# Mutations at the interface of a nanobody and ribonuclease VapC

The target was ribonuclease VapC from the Bacteroidota/Chlorobiota group.

Target sequence: MSVRNVVLDSSAWIEYILDGPNAGEYAKALQAPAERIIVPTVCIFEVYRSIERIVSVKEALAVTMSMQTFTVDILSEGRAREAAMISRTHALSTADAVIYATALAHNADLLTQDADFMKLPSVRYFKRSR

Starting nanobody, numbered sequentially along the chain: EVQLVESGGGLVQPGGSLRLSCAASGYFIRNLVIGWYRQAPGKGREFVAAIDGGGSTKYADSVKGRFTISRDNSKNTVYLQMNSLRAEDTAVYYCAASYFFGAPPAYWGQGTQVTVSS

Co-folded model of the target and the binder:
């Protein structure tokens, strides 16, 4: 029985970094071997932008450089076409479609607190606290 | 900015004990993996022990059973209890913080000297 890869969407990364209510669930997932944690480059973009705004450029650089410890998935031409089909089929935004396409390509569970993913296969949904 | 300040180093006889402290300050430090590295004269830095925000620990084989890392989140402080000290444990001990287990440390303290000598 093989253990599945893991993708965190951008909000899950940010939740972990900022110690939000679901941070513990994501921390457990991040204990997997580094090669099983897949990081879409769009997540690096969104995490950098959020942490830069909330904390600083220095912290945004530090955390996103640390994310490179894991397996980074660059948005290829093929992945982009897969994401476009997914966006249409599941009514997902561009970034969400890229992230979900990456999870499917790597046989990964997508961990998220975004309800737009809640009903999709291979998604582990964590309700966001308000 | 994350800052790490070590204390508790000193001179101790073989078989003795010391407790090192690492006081952390800055944004969102409770989730950082905080740990200890050491550097003996003429050698590179080597991993000693680390603890994450949830209390999970990792130890180098050379210190297992002798050293215990712990964390007090109310004081933002990580402790390294070093028992059964040997001459080989003589080094500068650095506190370090990483965003994830296995990631290179993003932040370093200035170090505290531990000397084990008769």
């Amino acid at each position: 029985m093989s253990v599945r890869n893991v993708v965190l969407d951008s909000s899950a990364w940010i939740e972990y970094i900022l110690d939000g209510p679901n941070a513990g669930e994501y921390a457990k997932a991040l204990q997997a071997p580094a090669e099983r944690i897949i990081v879409p480059t769009v997540c690096i973009f969104e995490v950098y932008r959020s942490i830069e705004r909330i904390v600083s450029v220095k912290e945004a650089l530090a955390v996103t450089m640390s994310m490179q410890t894991f397996t980074v998935d660059i948005l290829s031409e093929g992945r982009a076409r897969e994401a476009a089909m997914i966006s249409r089929t599941h009514a997902l935004s561009t970034a969400d479609a890229v992230i979900y396409a990456t999870a499917l390509a790597h046989n990964a569970d997508l961990l998220t607190q975004d309800a737009d993913f809640m009903k999709l296969p291979s998604v582990r949904y964590f309700k966001r606290s308000r | 900015e994350v800052q790490l300040v070590e204390s508790g180093g000193g001179l101790v006889q073989p078989g003795g004990s010391l407790r090192l402290s690492c006081a952390a300050s800055g944004y969102f430090i409770r989730n950082l993996v905080i740990g200890w590295y050491r550097q003996a004269p003429g050698k590179g830095r080597e991993f000693v022990a680390a603890i994450d925000g949830g209390g999970s620990t990792k130890y180098a084989d050379s210190v297992k059973g002798r050293f215990t890392i712990s964390r007090d989140n109310s004081k933002n402080t990580v402790y390294l209890q070093m028992n059964s000290l040997r001459a080989e444990d003589t080094a500068v001990y650095y506190c370090a913080a990483s965003y994830f287990f296995g990631a290179p440390p993003a932040y370093w303290g200035q170090g505290t000297q531990v000397t084990v000598s008769s």

All structures and outcomes described here were predicted rather than measured, and real binding may differ.

## The three CDR loops

With N31F+Y99V, the binder's predicted hold on the target loosened greatly relative to the starting design. Asn31 in CDR1 had hydrogen-bonded to target Asp19 and the Tyr16 backbone. Tyr99 in CDR3 had hydrogen-bonded to target Tyr16 and Glu59 while lying against Ala62, Val63 and Ser66. The mutant could not be placed reliably on the target, so its contacts were unknown, and neither mutation could be blamed individually.

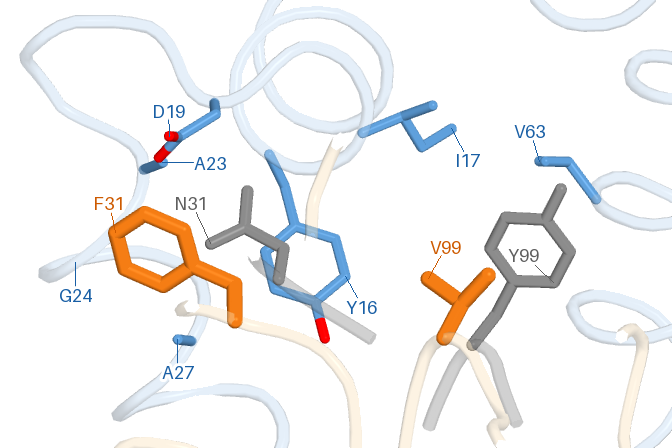
N31F+Y99V near target Tyr16, Asp19 and Val63, with old side chains in gray, new ones in orange and target residues in blue. Here and below, any dashes link polar atoms that lie close in one sampled model; only those that persist from model to model count as bonds in the text.

G54Y+G102R was computed to be favorable for binding. In CDR2, where Gly54 had made no lasting contact, Tyr54 hydrogen-bonded to target Asp19 and covered the helical residues Ala23, Gly24 and Ala27, whose small size plausibly left room for a ring. In CDR3, Gly102 had only grazed target Thr69, whereas Arg102 bonded to the Gln31 backbone and rested against Gln31 and Ala34. Either mutation could have supplied the gain, and both were carried forward in the working design.

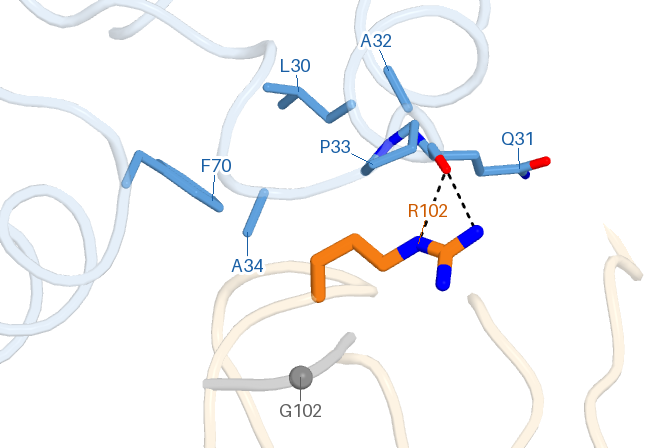
G102R beside target Gln31, Ala32, Pro33 and Ala34.

The D52N+Y54T mutant was predicted to bind less avidly than the working design. Binder residue 52 stayed at the fringe of target Gln31, but Thr54 kept neither the tyrosine's hydrogen bond to Asp19 nor its cover of Ala23, Gly24 and Ala27. The contacts suggested that threonine was too short to span this patch.

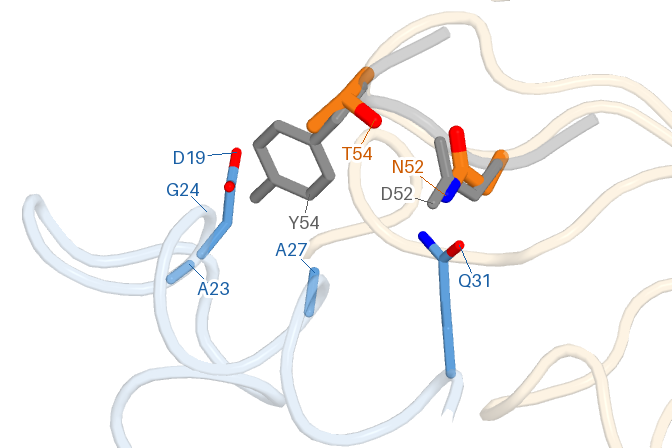
D52N+Y54T with target Asp19, Ala23, Gly24, Ala27 and Gln31.

## The hydrophobic pocket beneath CDR3

As modelled, N31H+F100I seemed likely to bind far less tightly than the working design. Binder Phe100 had occupied a largely hydrophobic pocket formed by target Trp13, Tyr16, Ile17, Leu30, Val63, Ser66, Met67 and Phe70. Ile100 reached only Trp13, Ser66 and Phe70, suggesting that hydrophobicity could not replace the ring's size and shape. In CDR1, His31 also lacked the hydrogen bonds that asparagine had made to target Tyr16.

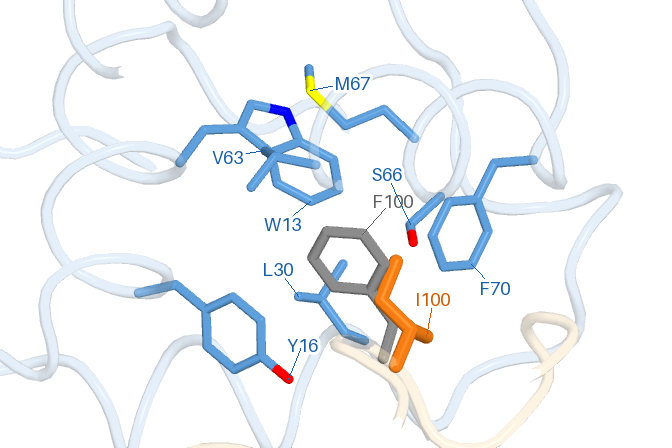
F100I among target Trp13, Tyr16, Met67 and Phe70.

Y54I+F100M probably left the binder holding the target much less tightly, to judge from the prediction. Met100, although long and flexible, likewise met only target Trp13, Ser66 and Phe70. Ile54 touched target Ala27 alone and had no hydroxyl to offer Asp19. The loss of either aromatic ring may have contributed.

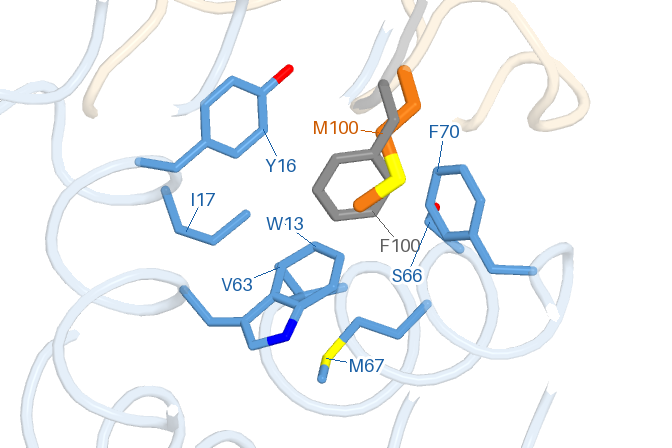
F100M among target Trp13, Tyr16, Ile17, Ser66 and Phe70.

## The Glu59 helix and the Asp19 loop of the target

According to the prediction, Y99N+A103G made the binder much worse at holding the target. Asn99 retained the backbone hydrogen bond to target Tyr16 and added one to Ser66, but no longer reached Glu59, Ala62 or Val63. Gly103 gave up only faint contacts with target Ser66 and Thr69. The new polar bond apparently did not compensate for the reduced cover of the helix.

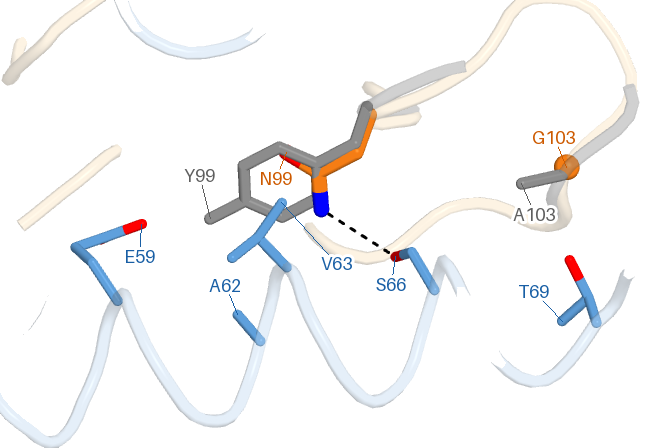
Y99N+A103G along target Glu59, Ala62, Val63, Ser66 and Thr69.

With Y99G+Y107F, the modelled grip on the target weakened sharply. Both binder tyrosines had hydrogen-bonded to target Glu59, and glycine also removed the side chain that had lain on Ala62, Val63 and Ser66. Lost packing and a more flexible CDR3 were plausible causes, but no dependable binding geometry emerged to support either.

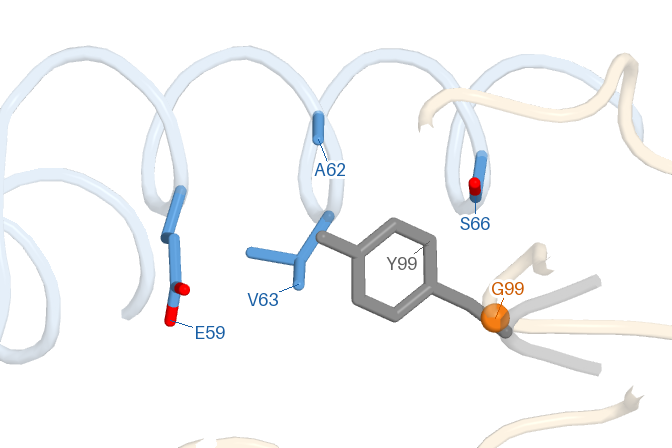
Y99G opposite target Glu59, Ala62, Val63 and Ser66.

N31H+S56K was predicted to be unfavorable. His31 kept a hydrogen bond to the backbone of target Ile17 but merely leaned on Tyr16, to which Asn31 had bonded. Lys56 preserved the serine's hydrogen bond to target Gln31 and added packing there. The compact amide of asparagine may have suited the target backbone better, although a cost from lysine could not be excluded.

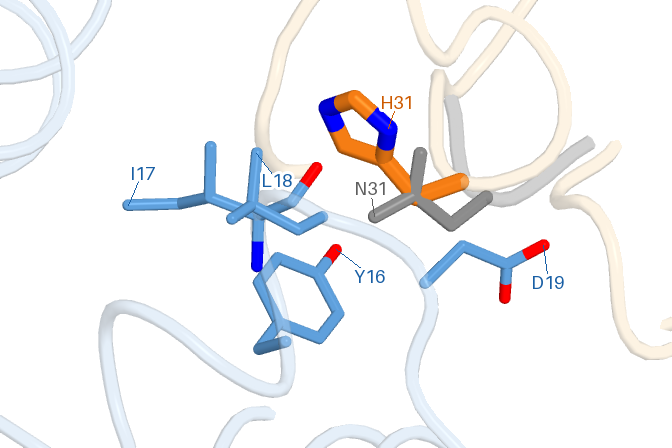
N31H beside target Tyr16, Ile17, Leu18 and Asp19.

The R30H+Y99H mutant was expected to bind far less avidly than the working design. Binder Arg30 had formed a salt bridge with target Asp19, which the shorter, mostly neutral histidine scarcely reached. His99 remained against target Ala62 and Val63 but lost Ser66 and the hydrogen bonds to Tyr16 and Glu59. Both loops thus surrendered polar contacts.

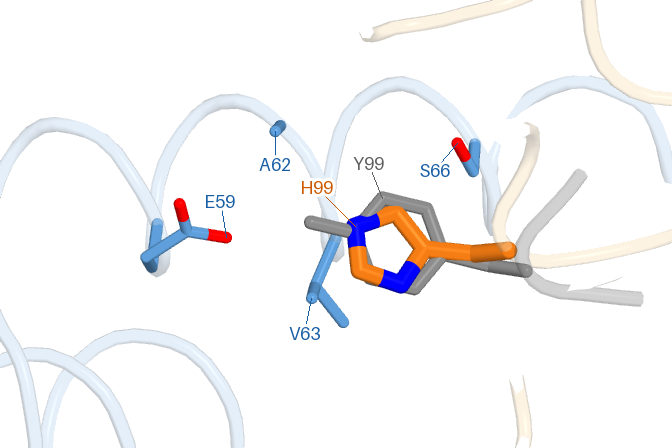
Y99H facing target Glu59, Ala62, Val63 and Ser66.

## The rim around target Gln31 and Thr69

In the prediction, F28L+R102N appeared likely to bind more tightly than the working design. Asn102 hydrogen-bonded to the backbones of target Gln31 and Ala32, where arginine had bonded only to Gln31, but gave up the arginine's packing. Leu28 only brushed target Ile17, Leu18 and Glu59, against which phenylalanine had packed. A short amide may have matched this stretch of backbone well, though the contacts did not fully explain the gain. Both mutations were kept.

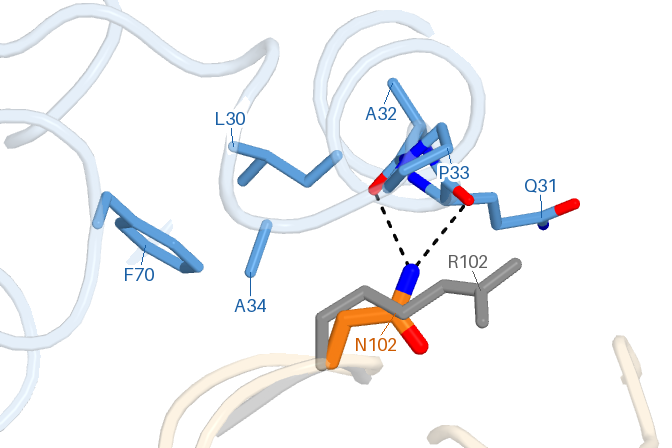
R102N beside target Gln31, Ala32, Pro33 and Ala34.

A103L+Y107D was predicted to leave the binder much less tightly bound. Leu103 settled against target Thr69 and Phe70, which alanine had only skimmed, while neighboring binder Pro104 lost its contact with Thr69. Asp107 lacked the tyrosine's light contacts with target Glu59 and Ala62. Leucine may have displaced the loop, but these modest changes did not account for so large a loss.

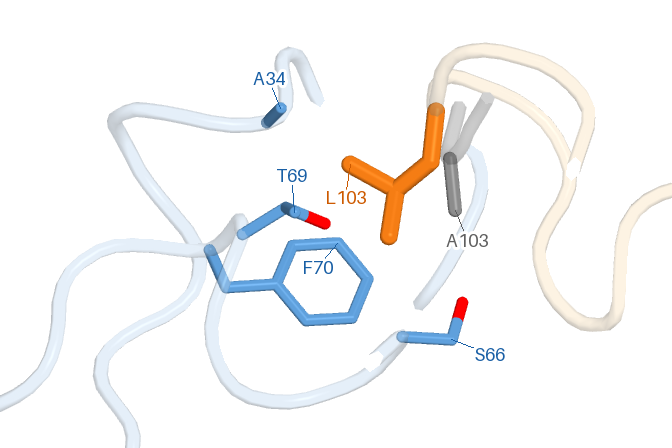
A103L near target Ala34, Ser66, Thr69 and Phe70.

According to the model, D52I+Y99L made the binder far poorer at holding the target. Leu99 preserved the packing on target Ala62, Val63 and Ser66 without the hydrogen bond to Glu59. Ile52 hardly met the target, but elsewhere in CDR2, Ser56 lost its bond to target Gln31 and Tyr54 its contact with Ala23. The penalty could therefore have arisen in either loop.

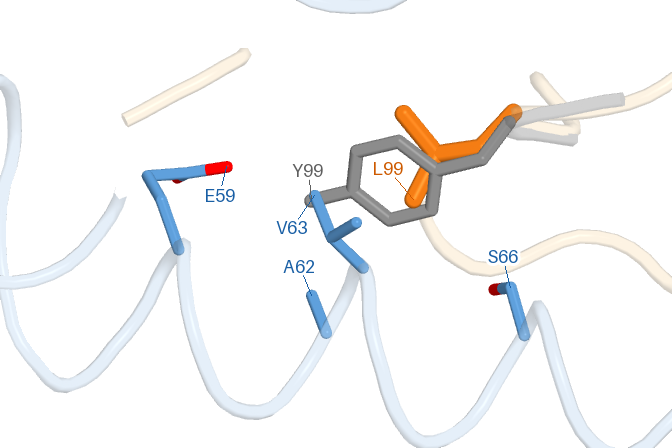
Y99L against target Glu59, Ala62, Val63 and Ser66.

With G53Y+S56G, the binder's computed hold on the target tightened. Tyr53 lay against target Asp19, where glycine had made no stable contact. Gly56 relinquished the hydrogen bond to target Gln31, and binder Tyr99 lost its backbone bond to target Tyr16. Added aromatic surface or a changed CDR2 conformation may have outweighed these losses, and both mutations entered the working design.

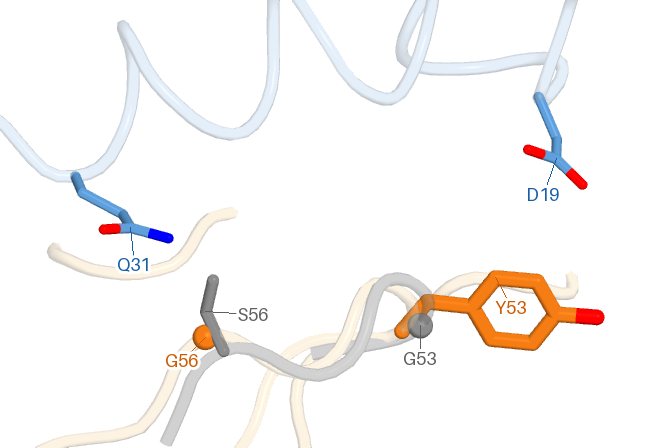
G53Y+S56G with target Asp19 and Gln31.

## The center of CDR3 and its flanks

I29R+F100M was computed to be strongly unfavorable. Met100 touched target Trp13, Ser66, Met67 and Phe70 but lost the phenylalanine's contacts with Tyr16, Ile17 and Val63, again suggesting an underfilled pocket. Arg29 gained a hydrogen bond to the backbone of target Ile17 and lost the isoleucine's contact with Glu59. Binder Tyr53 also ceased to rest on target Asp19.

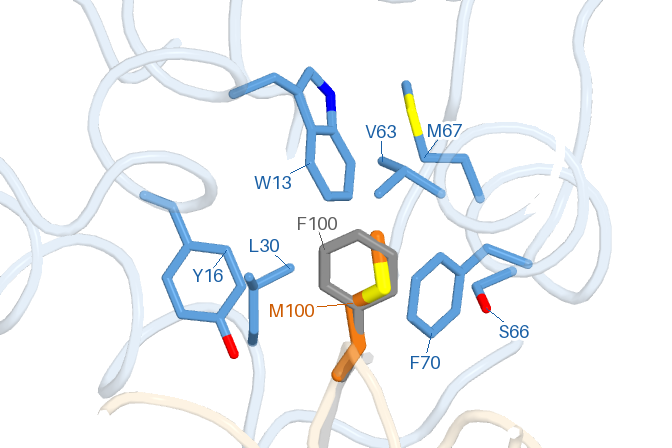
F100M among target Trp13, Tyr16, Val63, Met67 and Phe70.

The Y99I+Y107D mutant was predicted to bind about as well as the working design, and it was not adopted. Ile99 maintained the packing on target Ala62, Val63 and Ser66 without bonding to Glu59, Asp107 made no persistent contact, and binder Glu1 lost its salt bridge to target Lys58. Neither the ring nor the hydroxyl of Tyr99 therefore seemed essential here. This cast suspicion on A103L in the earlier pairing with Y107D, and on D52I in the pairing with Y99L, although the backgrounds differed and leucine is shaped differently from isoleucine.

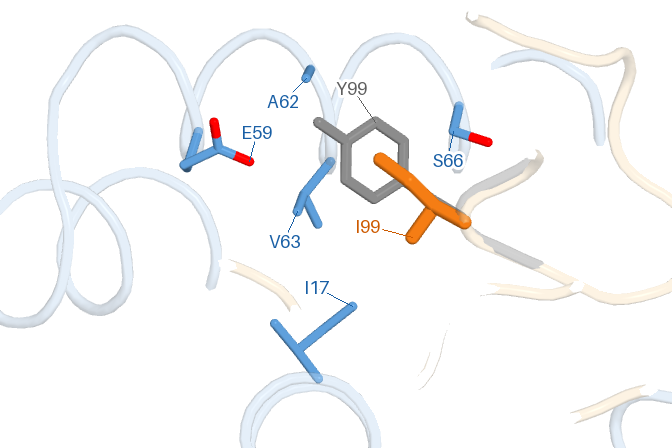
Y99I with target Ile17, Glu59, Ala62, Val63 and Ser66.

As modelled, N31I+F100E looked likely to bind far less tightly than the working design. Isoleucine removed the amide that had bonded to the backbone of target Tyr16, and glutamate put a charge where Phe100 had been enclosed by the target's hydrophobic pocket. Burying a carboxylate there would presumably be costly, but the mutant yielded no trustworthy arrangement from which to read contacts.

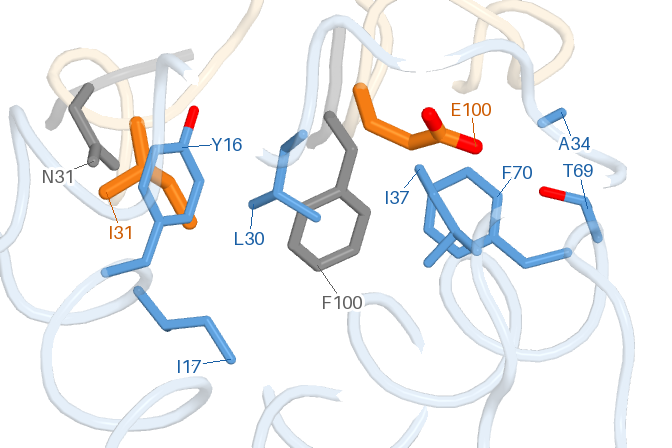
N31I+F100E laid onto the working design's pose, near target Tyr16, Ile17, Leu30 and Phe70.

## The complete interface

The best design combined F28L+G53Y+G54Y+S56G+G102N. Its interface was modelled with confidence, and it was predicted to bind far better than the starting nanobody.

Final sequence: EVQLVESGGGLVQPGGSLRLSCAASGYLIRNLVIGWYRQAPGKGREFVAAIDYYGGTKYADSVKGRFTISRDNSKNTVYLQMNSLRAEDTAVYYCAASYFFNAPPAYWGQGTQVTVSS

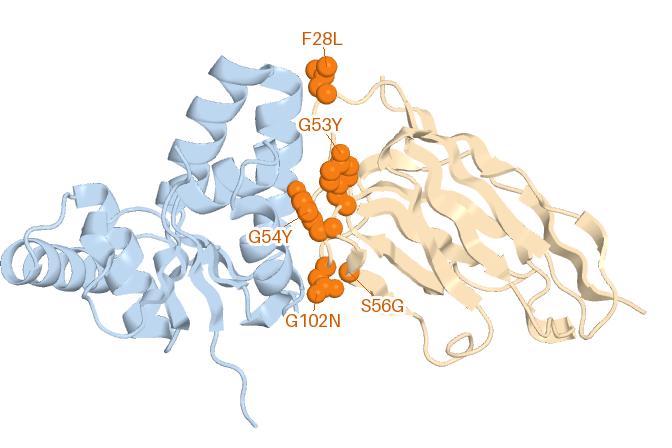
The whole final complex, with the target in pale blue, the binder in pale orange and side chains that differ from the start as orange spheres.

The predictions most consistently favored phenylalanine at binder position 100, filling the pocket lined by target Trp13, Tyr16, Met67 and Phe70. At position 99 they favored a side chain covering target Ala62, Val63 and Ser66. Tyrosine served, as did isoleucine in one pairing, but the leucine mutant showed that such cover was no guarantee. Around this core, the preferred designs placed Tyr54 over the target's small helical residues, Tyr53 against target Asp19, and Asn31 and Asn102 where their amides could bond to the target backbone. Leu28 and Gly56 accompanied gains without a clear contact-based explanation.

The predictions disfavored mutants with aliphatic or charged residues at binder position 100; glycine, valine, asparagine or histidine at 99; threonine or isoleucine at 54; and replacements of Asn31. Changes to Arg30 or Asp52 and added bulk at 103 also coincided with losses. Because every mutation was made alongside another, these preferences remained inferences. Together they favored a filled hydrophobic pocket, aromatic cover from CDR2 and short hydrogen-bonding side chains along the target's exposed backbone.